# Tuning a nanobody against an Aha1-like domain

The target was an Activator of Hsp90 ATPase homologue 1/2-like C-terminal domain-containing protein from Propionibacteriaceae, possibly just one domain of it.

Target sequence: MDAVVEETAETKSVKVTHKVAKPLEKVWAALMQPNGQEPLLGKGGQLGSKGVDWASTDGPHGVTRSFHPMEQIRFSWHEAEGAPRSLVDLQMKPVDGGTELHLTHELIEDGYAPESLTERWETALRKLDDQA

The site combined helices, short stretches of strand and the loops between them. The binder was a 124-residue nanobody, numbered here sequentially rather than by an antibody scheme.

Starting binder: QVQLVESGGGLVQPGGSLRLSCAASGFTSSILVMAWFRQAPGKEREGVSWLIIRDGRTTYVDSVKDRFTISRHNANNTVYLQMNMLKPEDTAIYYCAALADVARGGPYVLEYYWGQGTQVTVSS

All structures and binding outcomes below were computed, not measured.

Initially, the binder's CDR2 lay against target Ala29, Met32 and Pro69 to Glu71, while CDR3 reached target Met32, Ser49 and Phe67. The framework met target Lys26, Gln33 and Pro34. Every mutation was made in the binder, on the best design so far.

## Trial 1: Arg57Val and Asp101Asn

With Arg57Val in CDR2 and Asp101Asn in CDR3, affinity was estimated to be lower than the starting design's. Arg57 had formed a salt bridge with target Glu71, hydrogen-bonded to Pro69's backbone and leaned on Met70, while Asp101 only grazed target Ser49 and Lys50. Valine cannot make arginine's polar bonds, but the variant had no reliable pose, and neither mutation could be singled out.

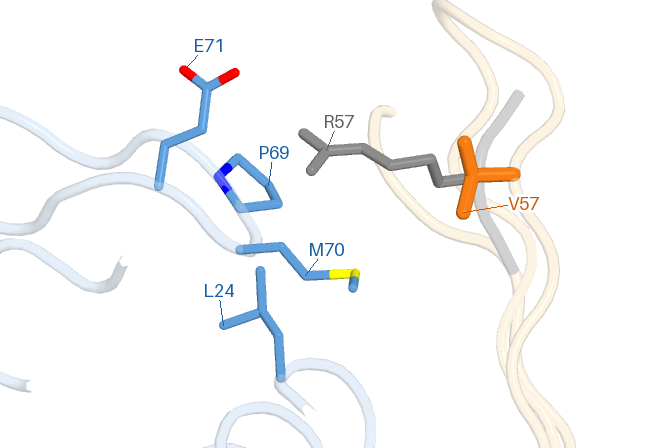
Arg57Val near target Pro69, Met70 and Glu71, with the old side chain gray, the new one orange and target residues blue. Each close-up shows one of several predicted models, with close polar atoms joined by dashes; the discussion ignores those that don't recur across predictions.

## Trial 2: Leu32Val

For Leu32Val in CDR1, predicted binding deteriorated. Binder Leu32 had merely brushed target Phe67, yet the shorter valine left the model unable to place the binder confidently. So faint a contact did not explain the loss.

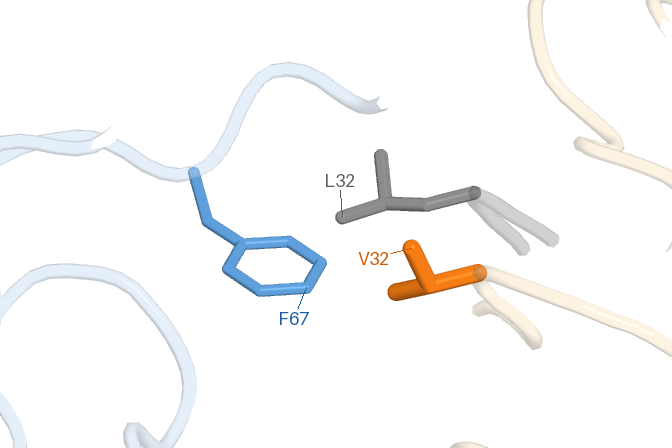
Leu32Val beside target Phe67.

## Trial 3: Thr59Asn, Leu99Tyr and Glu111Gly

Thr59Asn in CDR2, with Leu99Tyr and Glu111Gly in CDR3, gave better predicted binding than the starting design, and all three were kept. Leu99 had rested on target Phe67. Tyr99 also reached Met32 and hydrogen-bonded to Gln37 and the Leu47 backbone, as suits a ring with a polar tip. Binder position 59 stayed against target Glu25, and position 111 remained peripheral.

The pose shifted: binder Tyr112 gained a hydrogen bond to target Met32's backbone, Leu32 settled on Phe67, and Val33 left Pro69. Tyr99 was a plausible contributor, but was not tested alone.

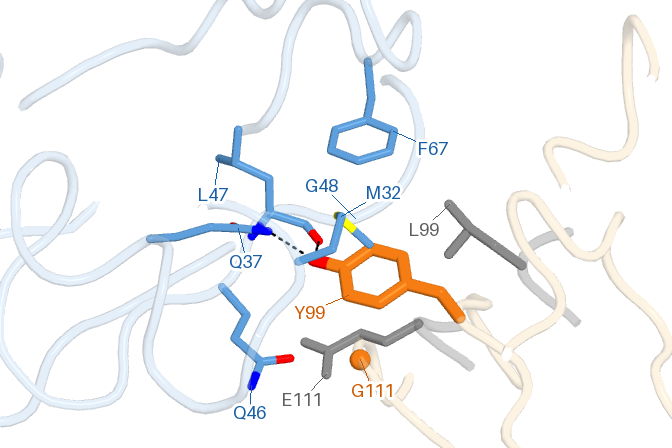
Leu99Tyr and Glu111Gly among target Met32, Gln37, Gln46, Leu47 and Phe67.

## Trial 4: Tyr112Asn

Adding Tyr112Asn in CDR3 was expected to make binding much weaker. Tyr112 had lain against target Met32 and hydrogen-bonded to its backbone. Asparagine is polar but probably too short to do either job, and no dependable pose emerged.

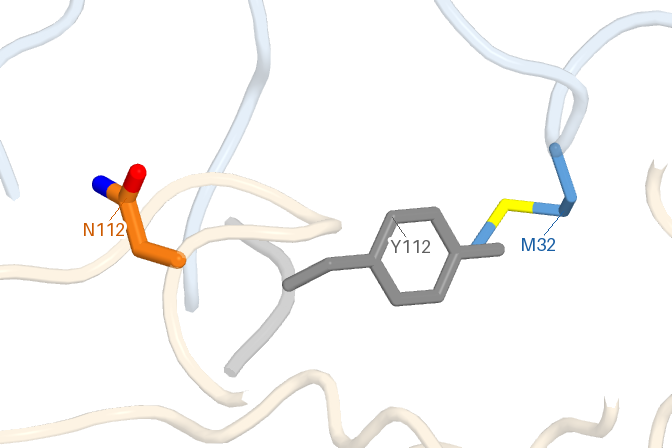
Tyr112Asn near target Met32, with the variant laid onto the earlier pose.

## Trial 5: Tyr108Asn

The affinity of the CDR3 variant Tyr108Asn was estimated to be close to that of the best design so far, and it was not adopted. Tyrosine had packed against target Val52, which asparagine only skimmed. That packing apparently offered little net benefit.

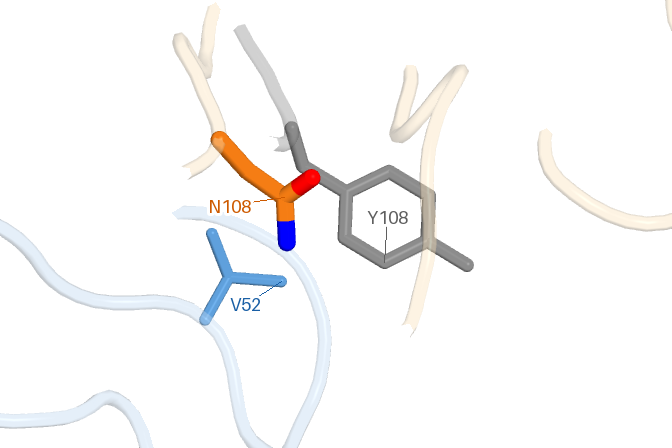
Tyr108Asn beside target Val52.

## Trial 6: Tyr108Phe

For Tyr108Phe, predicted binding improved greatly, and the mutation was carried forward. The CDR3 ring stayed on target Val52, and binder Tyr99 gained contact with target Gln46. Since polar asparagine had only matched tyrosine, a wholly nonpolar side chain may have suited this spot better than either.

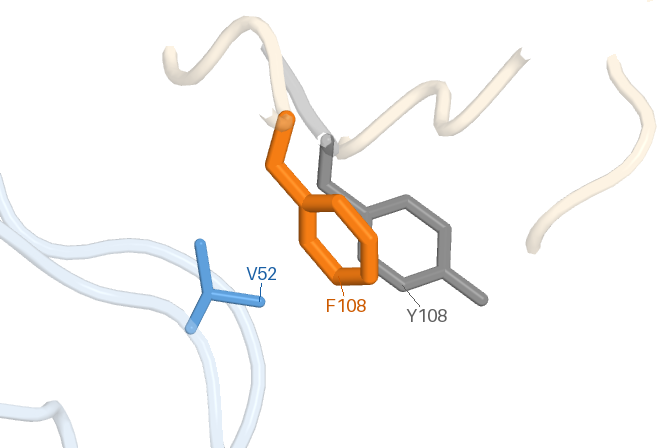
Tyr108Phe beside target Val52.

## Trial 7: Tyr112Phe

Against the best design so far, Tyr112Phe was predicted to be far worse. Phenylalanine kept the ring but lacked the hydroxyl to bond with target Met32's backbone, and the binder could not be placed with confidence. Together with Tyr112Asn, this suggested that the position needed a hydrogen-bond donor at tyrosine's reach.

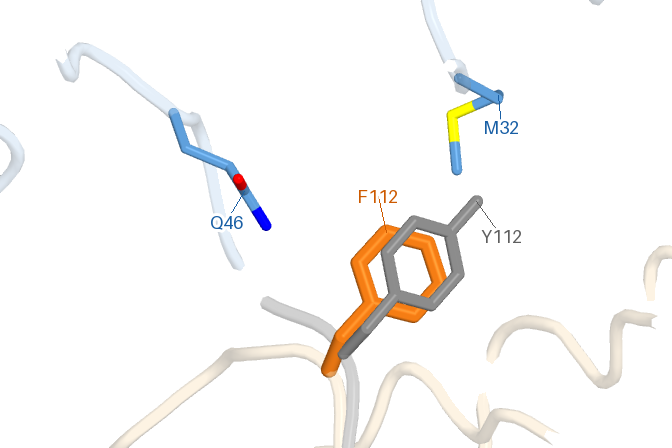
Tyr112Phe near target Met32 and Gln46, with the variant laid onto the earlier pose.

## Trial 8: Phe108Leu

Introducing Phe108Leu was expected to weaken binding. Leucine still touched target Val52, and binder Leu110 gained Leu47 and Gly48, but binder Asp101 lost its packing on Ser49. Being nonpolar was apparently not enough at position 108, where the flat ring may have supported CDR3 better.

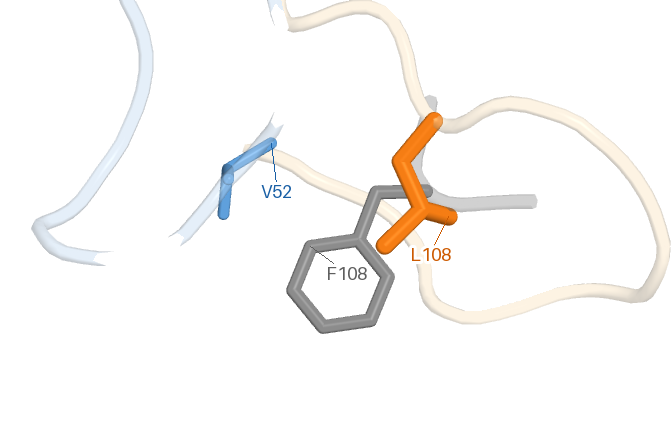
Phe108Leu beside target Val52.

## Trial 9: Asp101Pro and Tyr112Phe

Affinity with Asp101Pro and Tyr112Phe, both in CDR3, was estimated to be far lower, and the pose was uncertain. Asp101 had by now been hydrogen-bonding to target Ser49 and its backbone while resting on Ser49 and Val52. Proline has no polar side chain for such bonds. However, Tyr112Phe alone had already caused a large predicted loss, so proline's share was unknown.

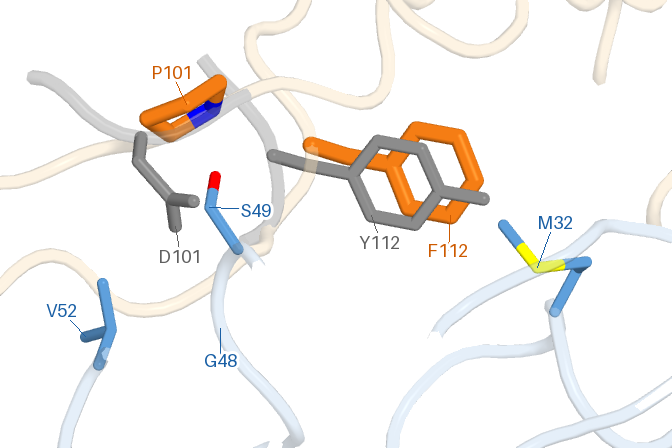
Asp101Pro and Tyr112Phe near target Met32, Gly48, Ser49 and Val52.

## Trial 10: Arg57Gly, Tyr99Ile and Asp101Thr

For Arg57Gly in CDR2 with Tyr99Ile and Asp101Thr in CDR3, predicted binding deteriorated sharply. The mutations removed the side chains that had bonded to target Pro69 and Glu71 (Arg57), Gln37 and Leu47 (Tyr99), and Ser49 (Asp101). No trustworthy pose remained, and the loss could not be apportioned.

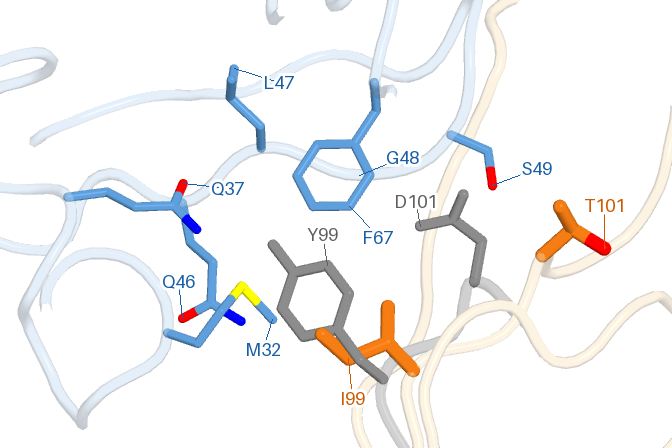
Tyr99Ile and Asp101Thr near target Gln37, Leu47, Ser49 and Phe67, with the variant laid onto the earlier pose.

## Trial 11: Leu110Pro

Leu110Pro in CDR3 was predicted to be far better than the best design so far, and was retained. Leucine had contacted target Val52 and Trp54, whereas proline nestled against Leu47, Gly48 and Val52. Binder Tyr99 also traded packing on target Gln46 for Leu47. Proline's compact ring probably fitted this loop closely and may have stiffened CDR3.

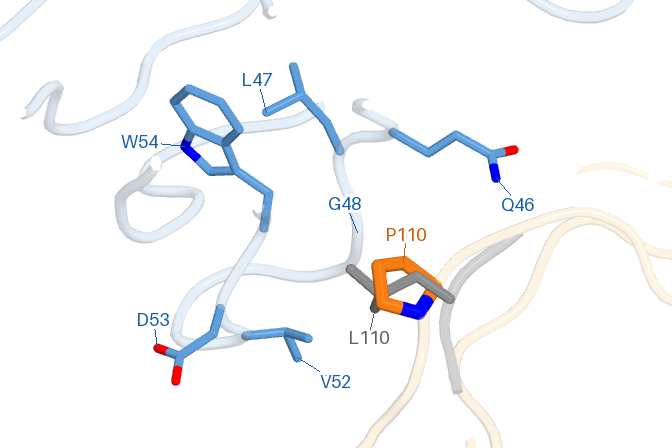
Leu110Pro among target Leu47, Gly48, Val52 and Trp54.

## Trial 12: Asp55Asn

Adding Asp55Asn in CDR2 was expected to make binding much weaker. Asp55 had sat near the like charge of target Glu71, and neutral asparagine hydrogen-bonded to it instead. That looked favorable locally and did not explain the result, but the binder also adopted a different pose.

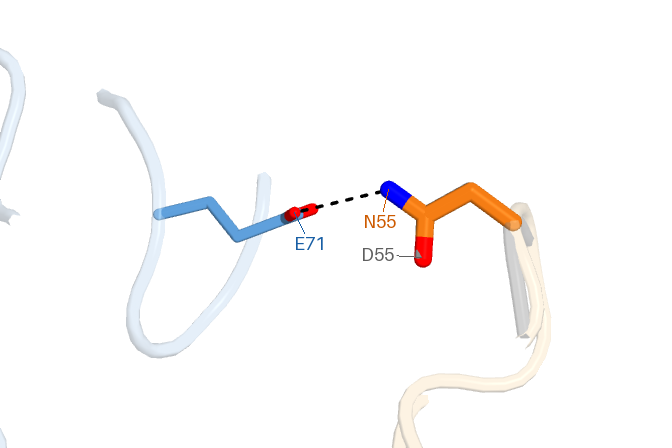
Asp55Asn near target Glu71, with the old binder laid onto the new pose.

## Trial 13: Asp55Asn and Pro107Arg

With Asp55Asn in CDR2 and Pro107Arg in CDR3, estimated affinity was higher than that of the best design so far, and both were kept. Asn55 again replaced repulsion with a hydrogen bond to target Glu71. Binder Arg54 took over the Glu71 salt bridge from Arg57 and leaned on His68, while Arg57 also lost its bond to Pro69. In CDR1, Val33 regained target Pro69 and Leu32 left Phe67.

Neither residue at position 107 touched the target consistently, yet Pro107Arg was the only difference from trial 12. It may have acted through loop shape or overall charge, though it was never tried without Asn55.

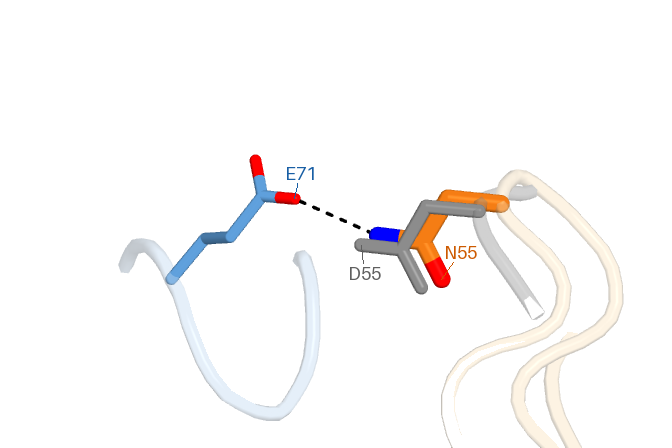
Asp55Asn beside target Glu71.

## Trial 14: Asn59Thr

For the CDR2 reversion Asn59Thr, predicted binding declined. Threonine kept asparagine's hydrogen bond to target Glu25's backbone and its packing on Glu25 and Met70. Elsewhere, binder Asn55 lost Glu71 and Val33 lost Pro69, although Leu32 regained Phe67. The branched threonine may have nudged the binder's seating.

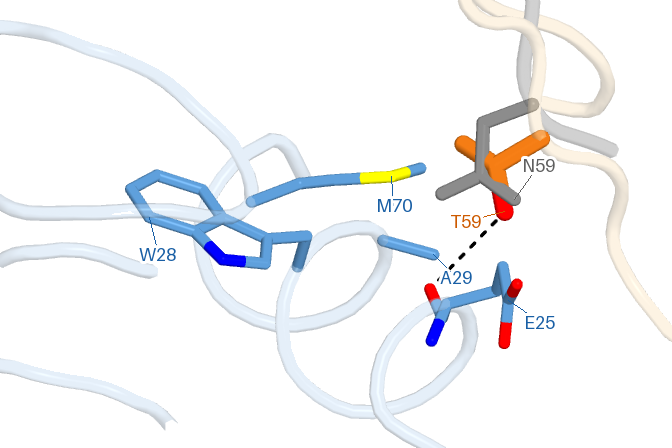
Asn59Thr near target Glu25, Trp28, Ala29 and Met70.

## Trial 15: Arg57Ser

Arg57Ser in CDR2 was predicted to be about equivalent to the best design so far, and was not adopted. Arg57 had retained only its packing on target Met70. Serine made no lasting contact, while binder Phe108 regained target Val52. With Arg54 now pairing with Glu71, Arg57 had probably become dispensable.

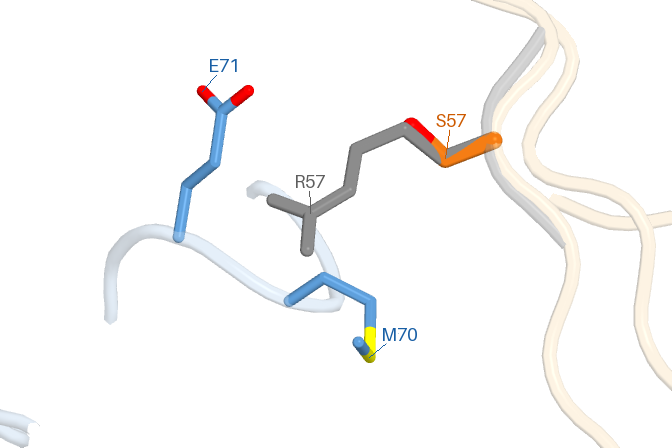
Arg57Ser near target Met70 and Glu71.

## Trial 16: Asp101Glu

Introducing Asp101Glu in CDR3 was expected to weaken binding greatly. Glutamate kept aspartate's hydrogen bonds to target Ser49 and its packing on Gly48, Ser49 and Val52. However, binder Asn55 lost Glu71, Val33 moved from Pro69 to Met32, and Leu32 touched Phe67. The extra methylene may have preserved the local bonds only by displacing the binder.

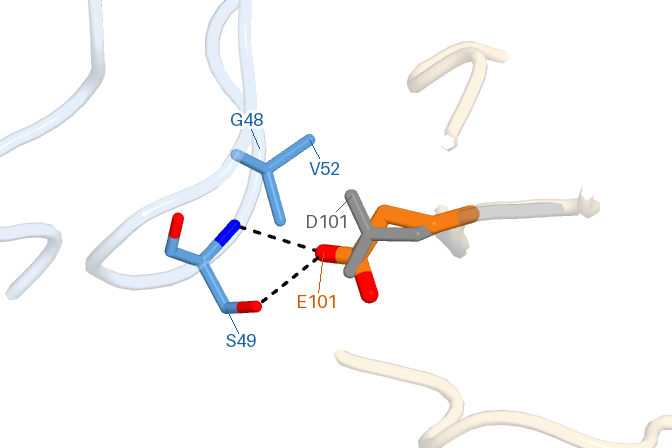
Asp101Glu near target Gly48, Ser49 and Val52.

## The resulting design

The best design overall came from trial 13 and carried Asp55Asn, Thr59Asn, Leu99Tyr, Pro107Arg, Tyr108Phe, Leu110Pro and Glu111Gly. Its interface was confidently modelled, and its predicted binding was far better than at the start.

Final binder: QVQLVESGGGLVQPGGSLRLSCAASGFTSSILVMAWFRQAPGKEREGVSWLIIRNGRTNYVDSVKDRFTISRHNANNTVYLQMNMLKPEDTAIYYCAAYADVARGGRFVPGYYWGQGTQVTVSS

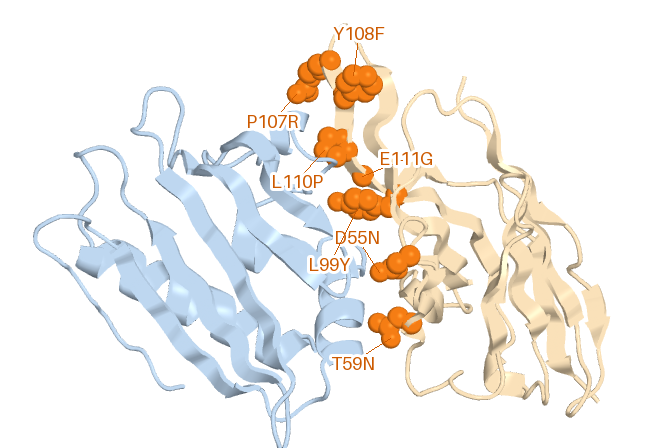
The final complex, with the target pale blue, the binder pale orange and side chains that differ from the start as orange spheres.

## What this target wants from a binder

The predictions favored a CDR3 with precisely placed polar groups. That meant Tyr112 reaching target Met32's backbone, Tyr99 spanning Met32, Gln37, Leu47 and Phe67, and a short Asp101 at Ser49. They also favored compact Pro110 against target Leu47, Gly48 and Val52, and Phe108, although its Val52 contact came and went.

In CDR2, the preferred design met target Glu71 with positive Arg54 and neutral Asn55, the latter favored only alongside Arg107. Asn59 suited target Glu25, and position 57 ultimately tolerated serine. Binder Trp50, Ile52 and Phe37 supplied nonpolar packing, and Asp62 paired with target Lys26, but these were never varied.

The predictions argued against removing Tyr112's hydroxyl, lengthening Asp101, shortening Leu32, swapping Phe108 for leucine or restoring Thr59. They also warned against judging a mutation by its own contacts, since several kept or improved theirs while the wider interface shifted and predicted binding fell.